A minibinder against MraZ

The binder covered a surface of MraZ, a transcriptional regulator from Mycoplasmatota, that ran from the first few residues of the chain, across neighbouring strands and loops, to the helices near the C-terminus. The binder itself had 94 residues and three helices. Every structure and every effect on binding described here was computed, and none was measured.

The target sequence: MYGQHTRSVDDKNRVALPAVYKENLGSSFFITLGFDNNFELRSVENFRLYTQKLQSKSQFNSKVRHLTRIIMSNAVEVNLDKQGRISLPKFVIDKLSIQKEVVFVGTGSIIELWSKEAFVAFENNFQDGDLAALAEEISNMKDNE

The starting binder, which served as the first lead: SDEEAAAQFRRFMRLLRRFADLFLRYQRIAKKNRNGEITDADKREARRLAKQLVELAEILRSFDGMPERYRLFVKKAALSVTRQFTEIFPEEFQ

This is the structural model for those sequences.
Amino acid sequence: MYGQHTRSVDDKNRVALPAVYKENLGSSFFITLGFDNNFELRSVENFRLYTQKLQSKSQFNSKVRHLTRIIMSNAVEVNLDKQGRISLPKFVIDKLSIQKEVVFVGTGSIIELWSKEAFVAFENNFQDGDLAALAEEISNMKDNE
Amino acid sequence: SDEEAAAQFRRFMRLLRRFADLFLRYQRIAKKNRNGEITDADKREARRLAKQLVELAEILRSFDGMPERYRLFVKKAALSVTRQFTEIFPEEFQ
């Protein structure tokens, strides 16, 4: 799952899921807290594996236990309606300060959900050639570095 | 243990280096697209590279305790790839 899709949020806080993601997510999936001022869409199976990994780590690390609590308390299952839309929970809208538009970003097994404004702000964080320069630096590293 | 951490770091860095290589190749195709010089062969290669880059970014994200500089690089590079993919294949997006 990859690509970027901008969608408008309607007056009932619903948004059309990009059709390309429907098969991988299914008709019922989870919205979970993300780590970059965003949320994540995870299939039921992906969420099960994600929470199992978090829970296995949390018994040995209080920071992981606290993070797990935050993630689990902010996770919500949503369903597609007949028109392929999801109703965004109010807490998601509030936490992201969603106004008119959201951006869906495919990142492999999960999809990120951003407000349009947060997405633009995150992209602008690296507006110069630093990304290409860092890629060249990393690409030229020797195997033992 | 310390040996396990060192082994994980070396594995992370090998995958990160591979990611950086593929990213630079993808950027050359993205540049061709912006210049109106992209070919059908370039588009096939871009699709293959984008898949590999997104998959590698997911694997790299799964490592714990790696330098924040590299986490941000992988995240931003993956976002650039997905935006550029949308620009190369606009008919697949609404």
């Amino acid at each position: 799952m990859y690509g970027q899709h901008t969608r408008s949020v309607d007056d009932k806080n619903r948004v059309a899921l990009p059709a390309v993601y429907k098969e991988n997510l299914g008709s019922s999936f989870f919205i979970t807290l993300g780590f970059d001022n965003n949320f994540e869409l995870r299939s039921v199976e992906n969420f099960r594996l994600y929470t199992q990994k978090l829970q296995s780590k949390s018994q040995f690390n209080s920071k992981v236990r606290h993070l797990t609590r935050i993630i689990m308390s902010n996770a919500v299952e949503v369903n597609l309606d007949k028109q392929g839309r999801i109703s965004l929970p109010k807490f998601v809208i509030d936490k992201l300060s969603i106004q008119k538009e959201v951006v869906f970003v495919g990142t492999g097994s999960i999809i990120e959900l951003w407000s349009k404004e947060a997405f633009v702000a995150f992209e602008n964080n690296f507006q110069d050639g630093d990304l290409a320069a860092l890629a060249e630096e990393i690409s030229n590293m020797k195997d033992n570095e | 243990s310390d040996e396990e951490a060192a082994a994980q770091f070396r594995r992370f860095m090998r995958l990160l280096r591979r990611f950086a290589d593929l990213f630079l190749r993808y950027q050359r195709i993205a540049k061709k697209n912006r210049n109106g010089e992209i070919t059908d062969a370039d588009k096939r290669e871009a699709r293959r590279l984008a898949k590999q880059l997104v998959e590698l970014a997911e694997i790299l994200r799964s490592f714990d305790g790696m330098p924040e500089r590299y986490r941000l690089f992988v995240k931003k590079a993956a976002l650039s790839v997905t935006r550029q993919f949308t620009e190369i294949f606009p008919e697949e997006f609404q």

Design 1. We begin with alanine in place of the binder's Thr82, in helix 3, which had rested on the target's Gly3 and hydrogen-bonded to Gln4. Predicted binding came out about level with the start, which remained the lead. Alanine kept the Gly3 contact without the hydrogen bond, suggesting that the hydroxyl was dispensable.

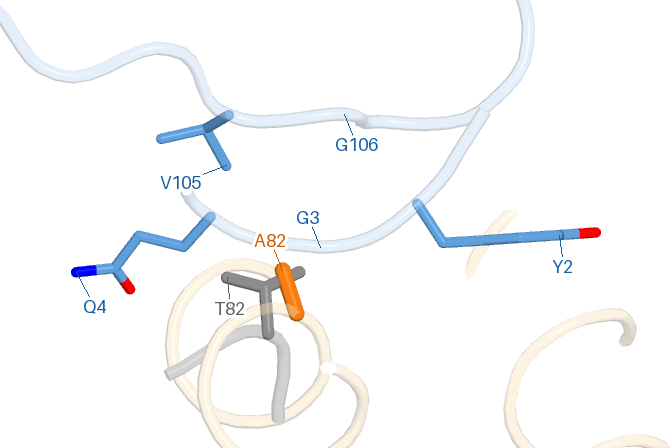
Alanine in place of Thr82 near the target's Gly3 and Gln4, with the old side chain gray, the new one orange and target residues blue. These views use one predicted model apiece and draw its polar contacts as dashes; some don't hold up in repeat predictions, and the text doesn't count them.

Design 2. Four swaps came together: tyrosine in place of both Arg17 and Arg83, valine in place of Tyr70, and phenylalanine in place of Leu72. The arginines had paired with the target's Asp143 and Glu123, while Tyr70 had touched its Ile138 and Leu72 its Phe126. The combination was predicted to hinder binding. No reliable pose emerged, so the loss could not be traced to particular contacts.

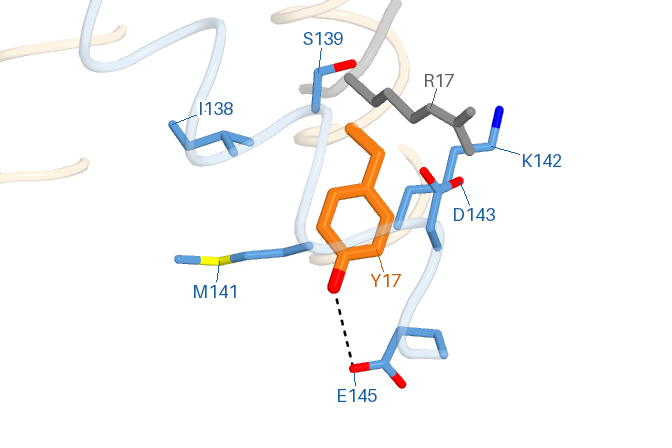
Tyrosine in place of Arg17, near the target's Ile138, Met141 and Asp143.

Design 3. This carried asparagine in place of Arg17, isoleucine in place of Phe23, glutamate in place of Ser62, and histidine in place of Arg83. Both arginine salt bridges were again involved; Phe23 had lain against the target's Leu131 and Ala135, and Ser62 had no lasting contact. Predicted affinity was neither clearly gained nor lost, and the lead stood. Asn17 hydrogen-bonded to the target's backbone and Glu62 paired with its Lys53 and Lys57, whereas Ile23 and His83 only grazed the surface. Gains and losses may have cancelled.

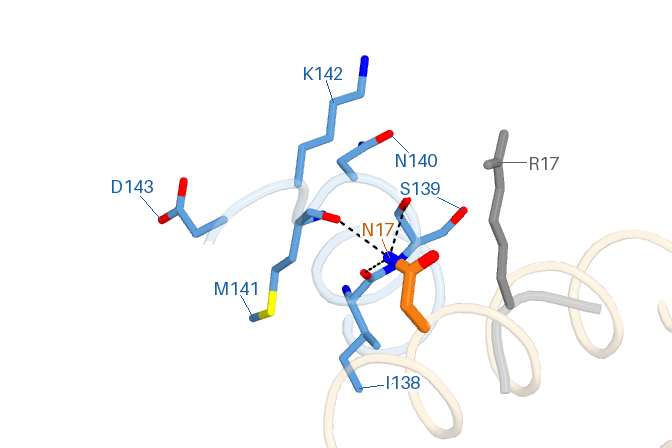
Asparagine in place of Arg17, beside the target's Ile138, Ser139 and Met141.

Design 4. In helix 2, methionine went in place of Val54, which had contacted the target's Tyr2 and Thr107. Modelled affinity turned out higher, and this became the current lead. Methionine kept both partners and reached Gly108, so a longer, flexible nonpolar chain probably filled the space better. Elsewhere, the binder's Ala50 met Tyr2 and its Arg61 engaged Phe35 and Glu40, although hydrogen bonds to the target's Gln4 were lost.

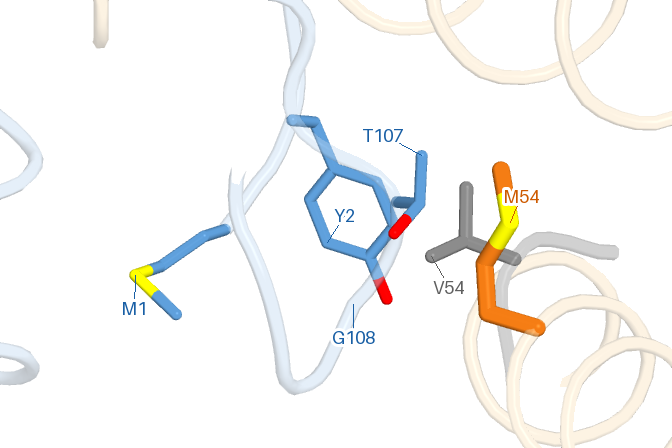
Methionine in place of Val54, with the target's Tyr2, Thr107 and Gly108.

Design 5. Helix 3 took isoleucine in place of Tyr70, threonine in place of Arg71, aspartate in place of Lys76, and valine in place of Phe85. On the target, Tyr70 had touched Ile138 and Met141, Arg71 had paired with Asp36, Lys76 had lain across Phe122, Phe126 and Leu131, and Phe85 had met Tyr2. Introducing these sharply decreased predicted affinity. The complex could not be modelled with confidence; shrinking four interface side chains at once may have removed too much contact.

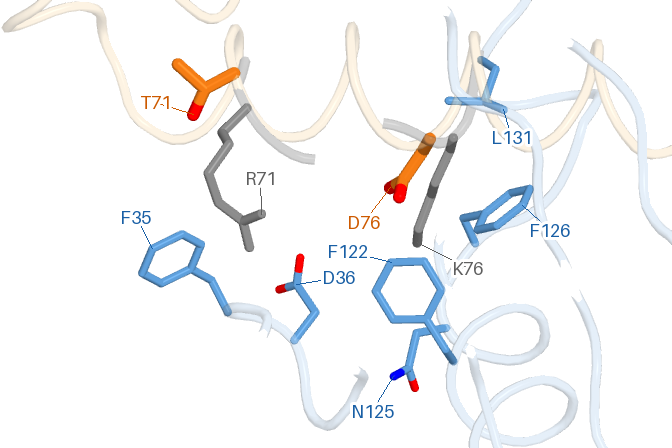
Aspartate in place of Lys76 and threonine in place of Arg71, near the target's Asp36, Phe122 and Phe126.

Design 6. Here glutamate went in place of both Phe23 and Ala50, phenylalanine in place of Leu72, and arginine in place of Phe73. The two original phenylalanines had shared the target's Leu131 and Ala135, with Phe73 also reaching Leu134 and Ile138; Ala50 had touched Tyr2, and Leu72 Phe122. Predicted binding fell steeply. There was no trustworthy pose, but burying charges against a nonpolar patch is costly and offered a plausible explanation.

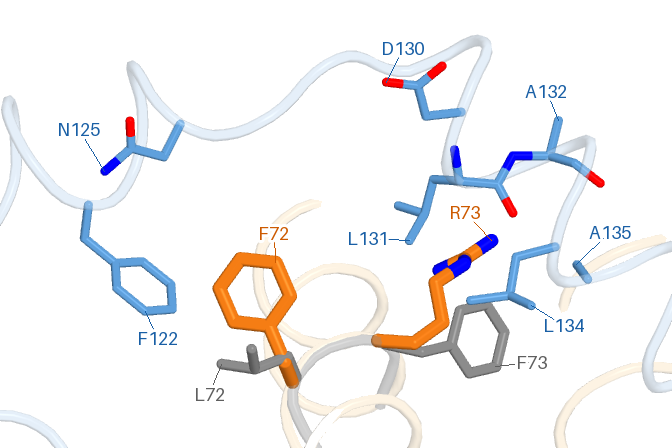
Arginine in place of Phe73 and phenylalanine in place of Leu72, laid onto the earlier design's pose near the target's Phe122, Leu131 and Leu134.

Design 7. Proline went in place of Glu58, a helix 2 residue that had hydrogen-bonded to the target's Ser109. The computed result was a loss relative to the current lead. Proline made no stable contact, and the binder's Arg61 left Phe35 and Glu40 for Asp36. Lacking a backbone amide hydrogen, proline may also have disturbed the helix.

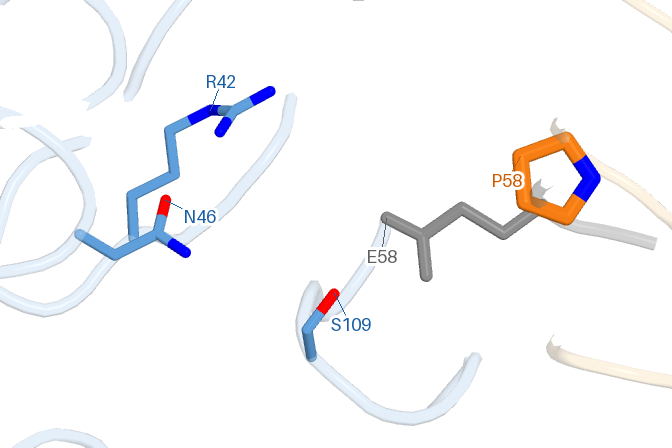
Proline in place of Glu58, with the target's Arg42, Asn46 and Ser109.

Design 8. Next came leucine in place of Phe73, in helix 3, facing the target's Leu131, Leu134, Ala135 and Ile138. For this binder, the swap was expected to hinder binding. Leucine retained three partners but missed Ala135. Being nonpolar was apparently insufficient here, and the patch seemed to need the breadth of the ring.

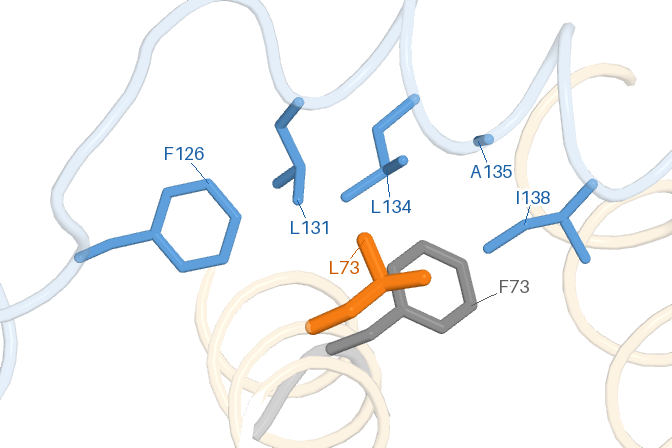
Leucine in place of Phe73, among the target's Leu131, Leu134, Ala135 and Ile138.

Design 9. In helix 1, tryptophan went in place of Leu24, which had nestled against the target's Ala135 and Glu136. As a result, predicted affinity dropped. The larger side chain lost Ala135 and only brushed Ala132 and Glu136, probably because its rigid rings could not settle where leucine had.

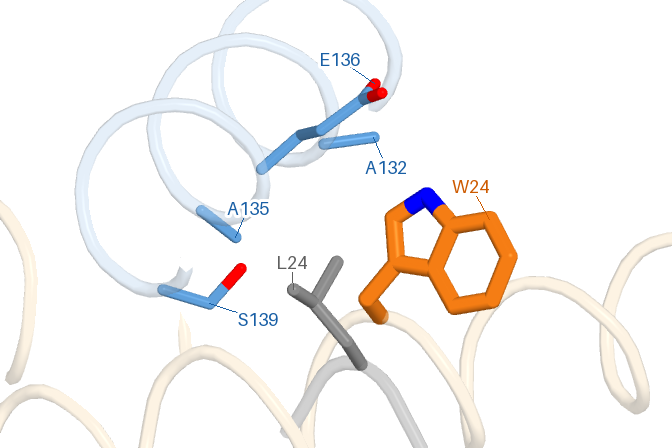
Tryptophan in place of Leu24, near the target's Ala132, Ala135 and Glu136.

Design 10. This combined tryptophan in place of Ala20, tyrosine in place of Ala50, serine in place of Glu58, and alanine in place of Leu79. On the target, Ala20 had sat against Ala135, Ile138 and Ser139, Ala50 against Tyr2, Glu58 against Ser109, and Leu79 against Phe119 and Phe122. Modelled affinity turned out far lower, and no dependable pose was found. Crowding at binder position 20 and a cavity at 79 were both plausible, but neither was tested alone.

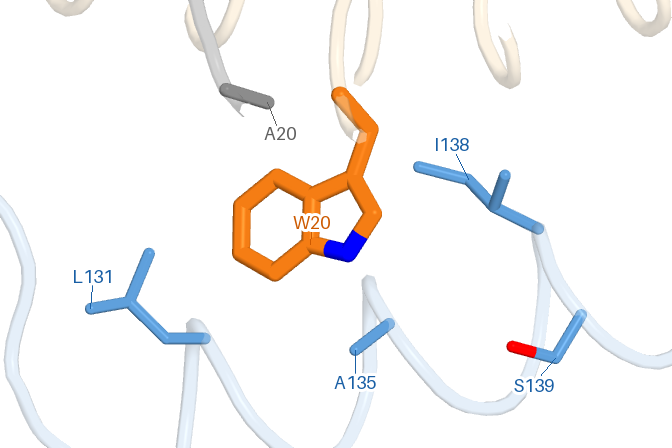
Tryptophan in place of Ala20, by the target's Ala135, Ile138 and Ser139.

Design 11. Histidine went in place of Lys76, the helix 3 residue lying over the target's Phe122, Phe126 and Leu131. Introducing it increased predicted affinity, so it joined Met54 in the current lead. Histidine kept those contacts, added Glu123 and Asn125, and hydrogen-bonded to the backbone of Phe122. A flat ring with polar nitrogens probably suited a site that offered both aromatic neighbours and accessible backbone.

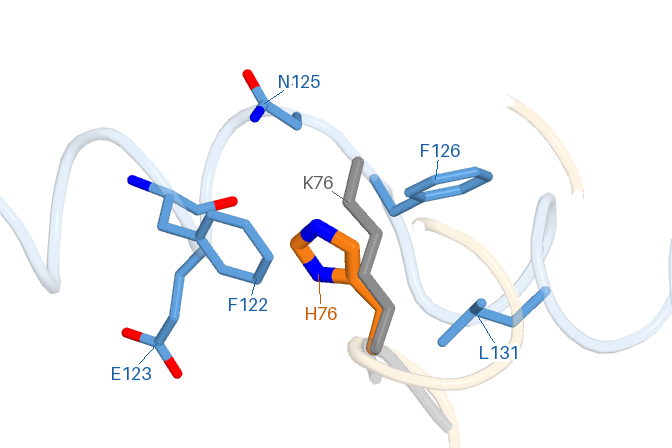
Histidine in place of Lys76, with the target's Phe122, Glu123, Asn125, Phe126 and Leu131.

Design 12. The swaps were arginine in place of Asp21, threonine in place of Ala50, glutamine in place of Leu72, and alanine in place of Thr82. In the current lead, Asp21 had skimmed the target's Ser139, Ala50 had touched Tyr2, Leu72 had touched Phe122, and Thr82 had hydrogen-bonded to the backbone of Gly3 and Gly106. Predicted binding went up, and all four were carried forward.

Arg21 now rested on Ser139, Thr50 kept Tyr2, and Gln72 made only glancing contacts. Ala82 sat on Gly3 and formed a backbone-to-backbone hydrogen bond with Gln4, while the binder's Arg83 paired with Glu123. A closer fit along the target's N-terminus may have helped, but no single swap could be credited, and Ala82 alone had been about neutral in the starting binder.

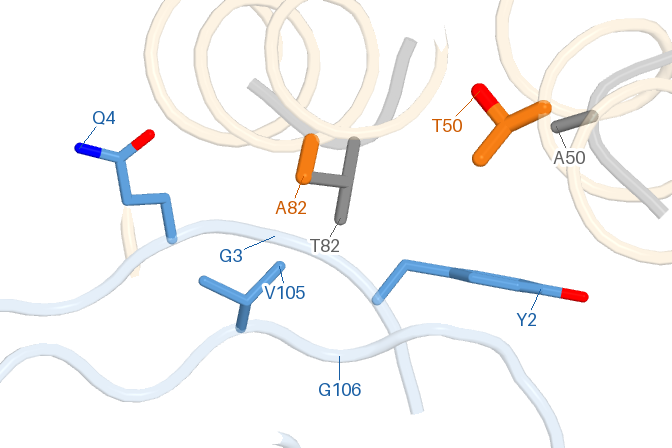
Alanine in place of Thr82 and threonine in place of Ala50, near the target's Tyr2, Gly3 and Gln4.

Design 13. Isoleucine went in place of Arg71, in helix 3, which by now had no persistent contact with the target. The computed result was near parity, leaving the current lead in place. Isoleucine found no partner either, which probably explained the tolerance, although Ala82 lost its backbone bond to the target's Gln4.

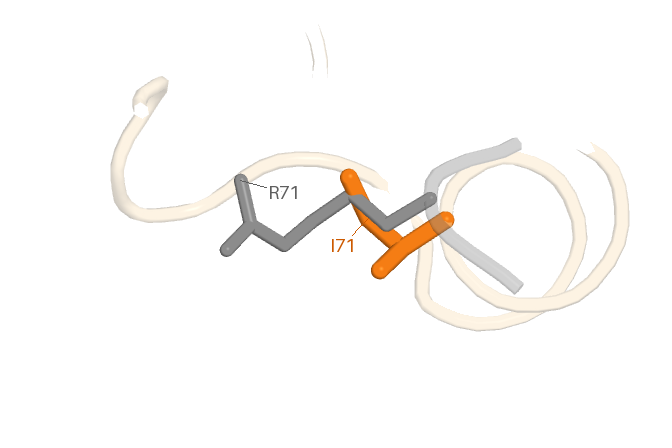
Isoleucine in place of Arg71, with no target residue close enough to be drawn.

Design 14. Aspartate went in place of Glu58, which in the current lead only just reached the target's Ser109. This shortening by one carbon was predicted to hinder binding severely. Yet aspartate formed hydrogen bonds to Ser109, including its backbone. Elsewhere, Ala82 lost its bond to the target's Gln4 and Phe85 lost Gly3. The binder may have shifted, but the contacts did not explain so large a loss.

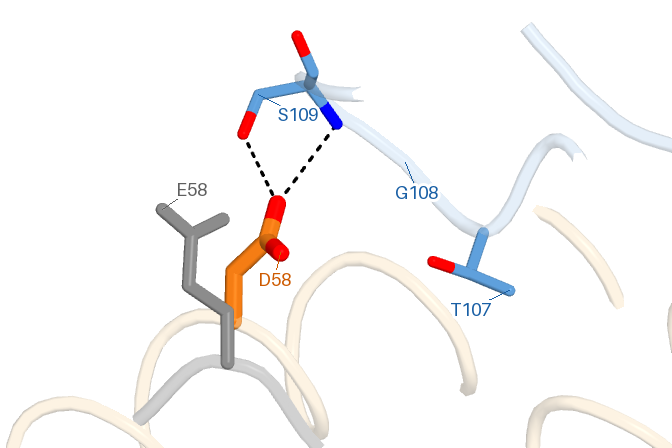
Aspartate in place of Glu58, beside the target's Thr107, Gly108 and Ser109.

Design 15. Methionine went in place of Phe85, whose ring in helix 3 had covered the target's Tyr2 and Gly3. A great deal of predicted affinity was lost. Methionine scarcely reached either residue, and the binder's Ala82 came away from Gly3 and Gln4. The broad ring had probably helped hold this end of the interface together.

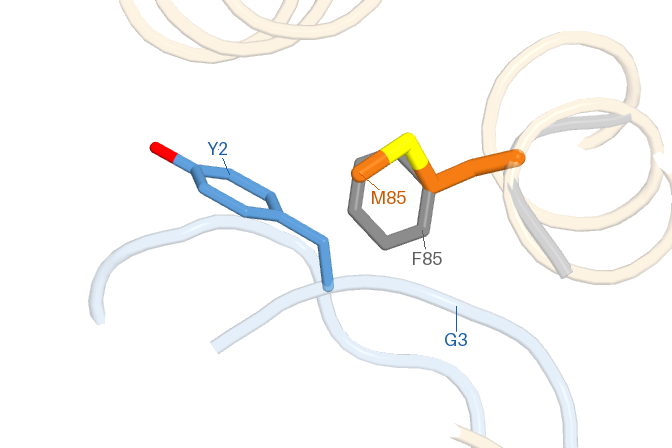
Methionine in place of Phe85, next to the target's Tyr2 and Gly3.

Design 16. Asparagine went in place of Arg61, in helix 2, which had lightly touched the target's Glu40 and Glu112. Modelled affinity turned out lower. Asparagine held no contact, and Ala82 again lost its bond to the target's Gln4. A long, positive side chain may have been useful near those acids even without a firm salt bridge.

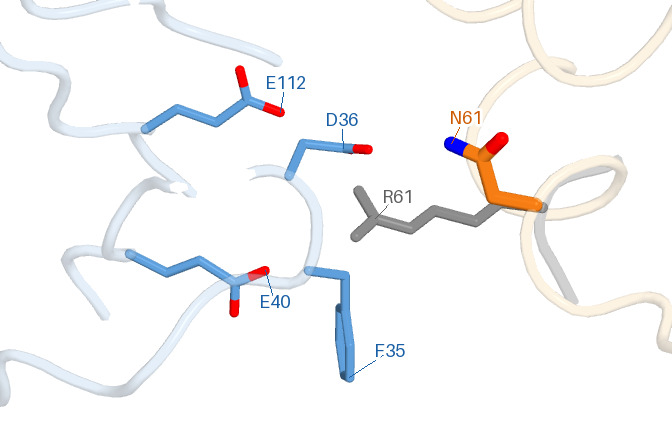
Asparagine in place of Arg61, near the target's Asp36, Glu40 and Glu112.

The best binder overall was design 12, carrying Arg21, Thr50, Met54, Gln72, His76 and Ala82. It was predicted to bind far better than the start, with a confidently modelled interface.

Its sequence: SDEEAAAQFRRFMRLLRRFARLFLRYQRIAKKNRNGEITDADKREARRLTKQLMELAEILRSFDGMPERYRQFVKHAALSVARQFTEIFPEEFQ

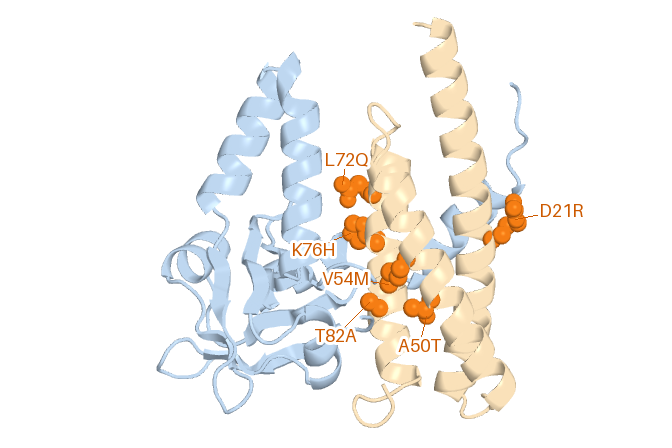
The whole final complex, with the target pale blue, the binder pale orange and the side chains that differ from the start as orange spheres.

So what did this target want? The predictions favored close nonpolar packing on its C-terminal helix, from Leu131 to Ile138, supplied by the binder's aromatic Phe73 and its Leu24, alongside Ala20 and Phe23. Over the target's Phe122 and Phe126 they favored histidine at binder position 76, able both to pack and to hydrogen-bond, with Leu79 nearby. Against the target's Tyr2 they favored methionine at 54 and phenylalanine at 85. At the edges, they favored keeping glutamate at 58 and arginine at 61, while position 71 tolerated isoleucine.

They argued against giving up the rings at binder positions 73 and 85, tryptophan at 24, proline or aspartate at 58 and, less certainly, charges facing the nonpolar patch. Broad, well-fitted contact generally did more for predicted binding than an extra hydrogen bond alone.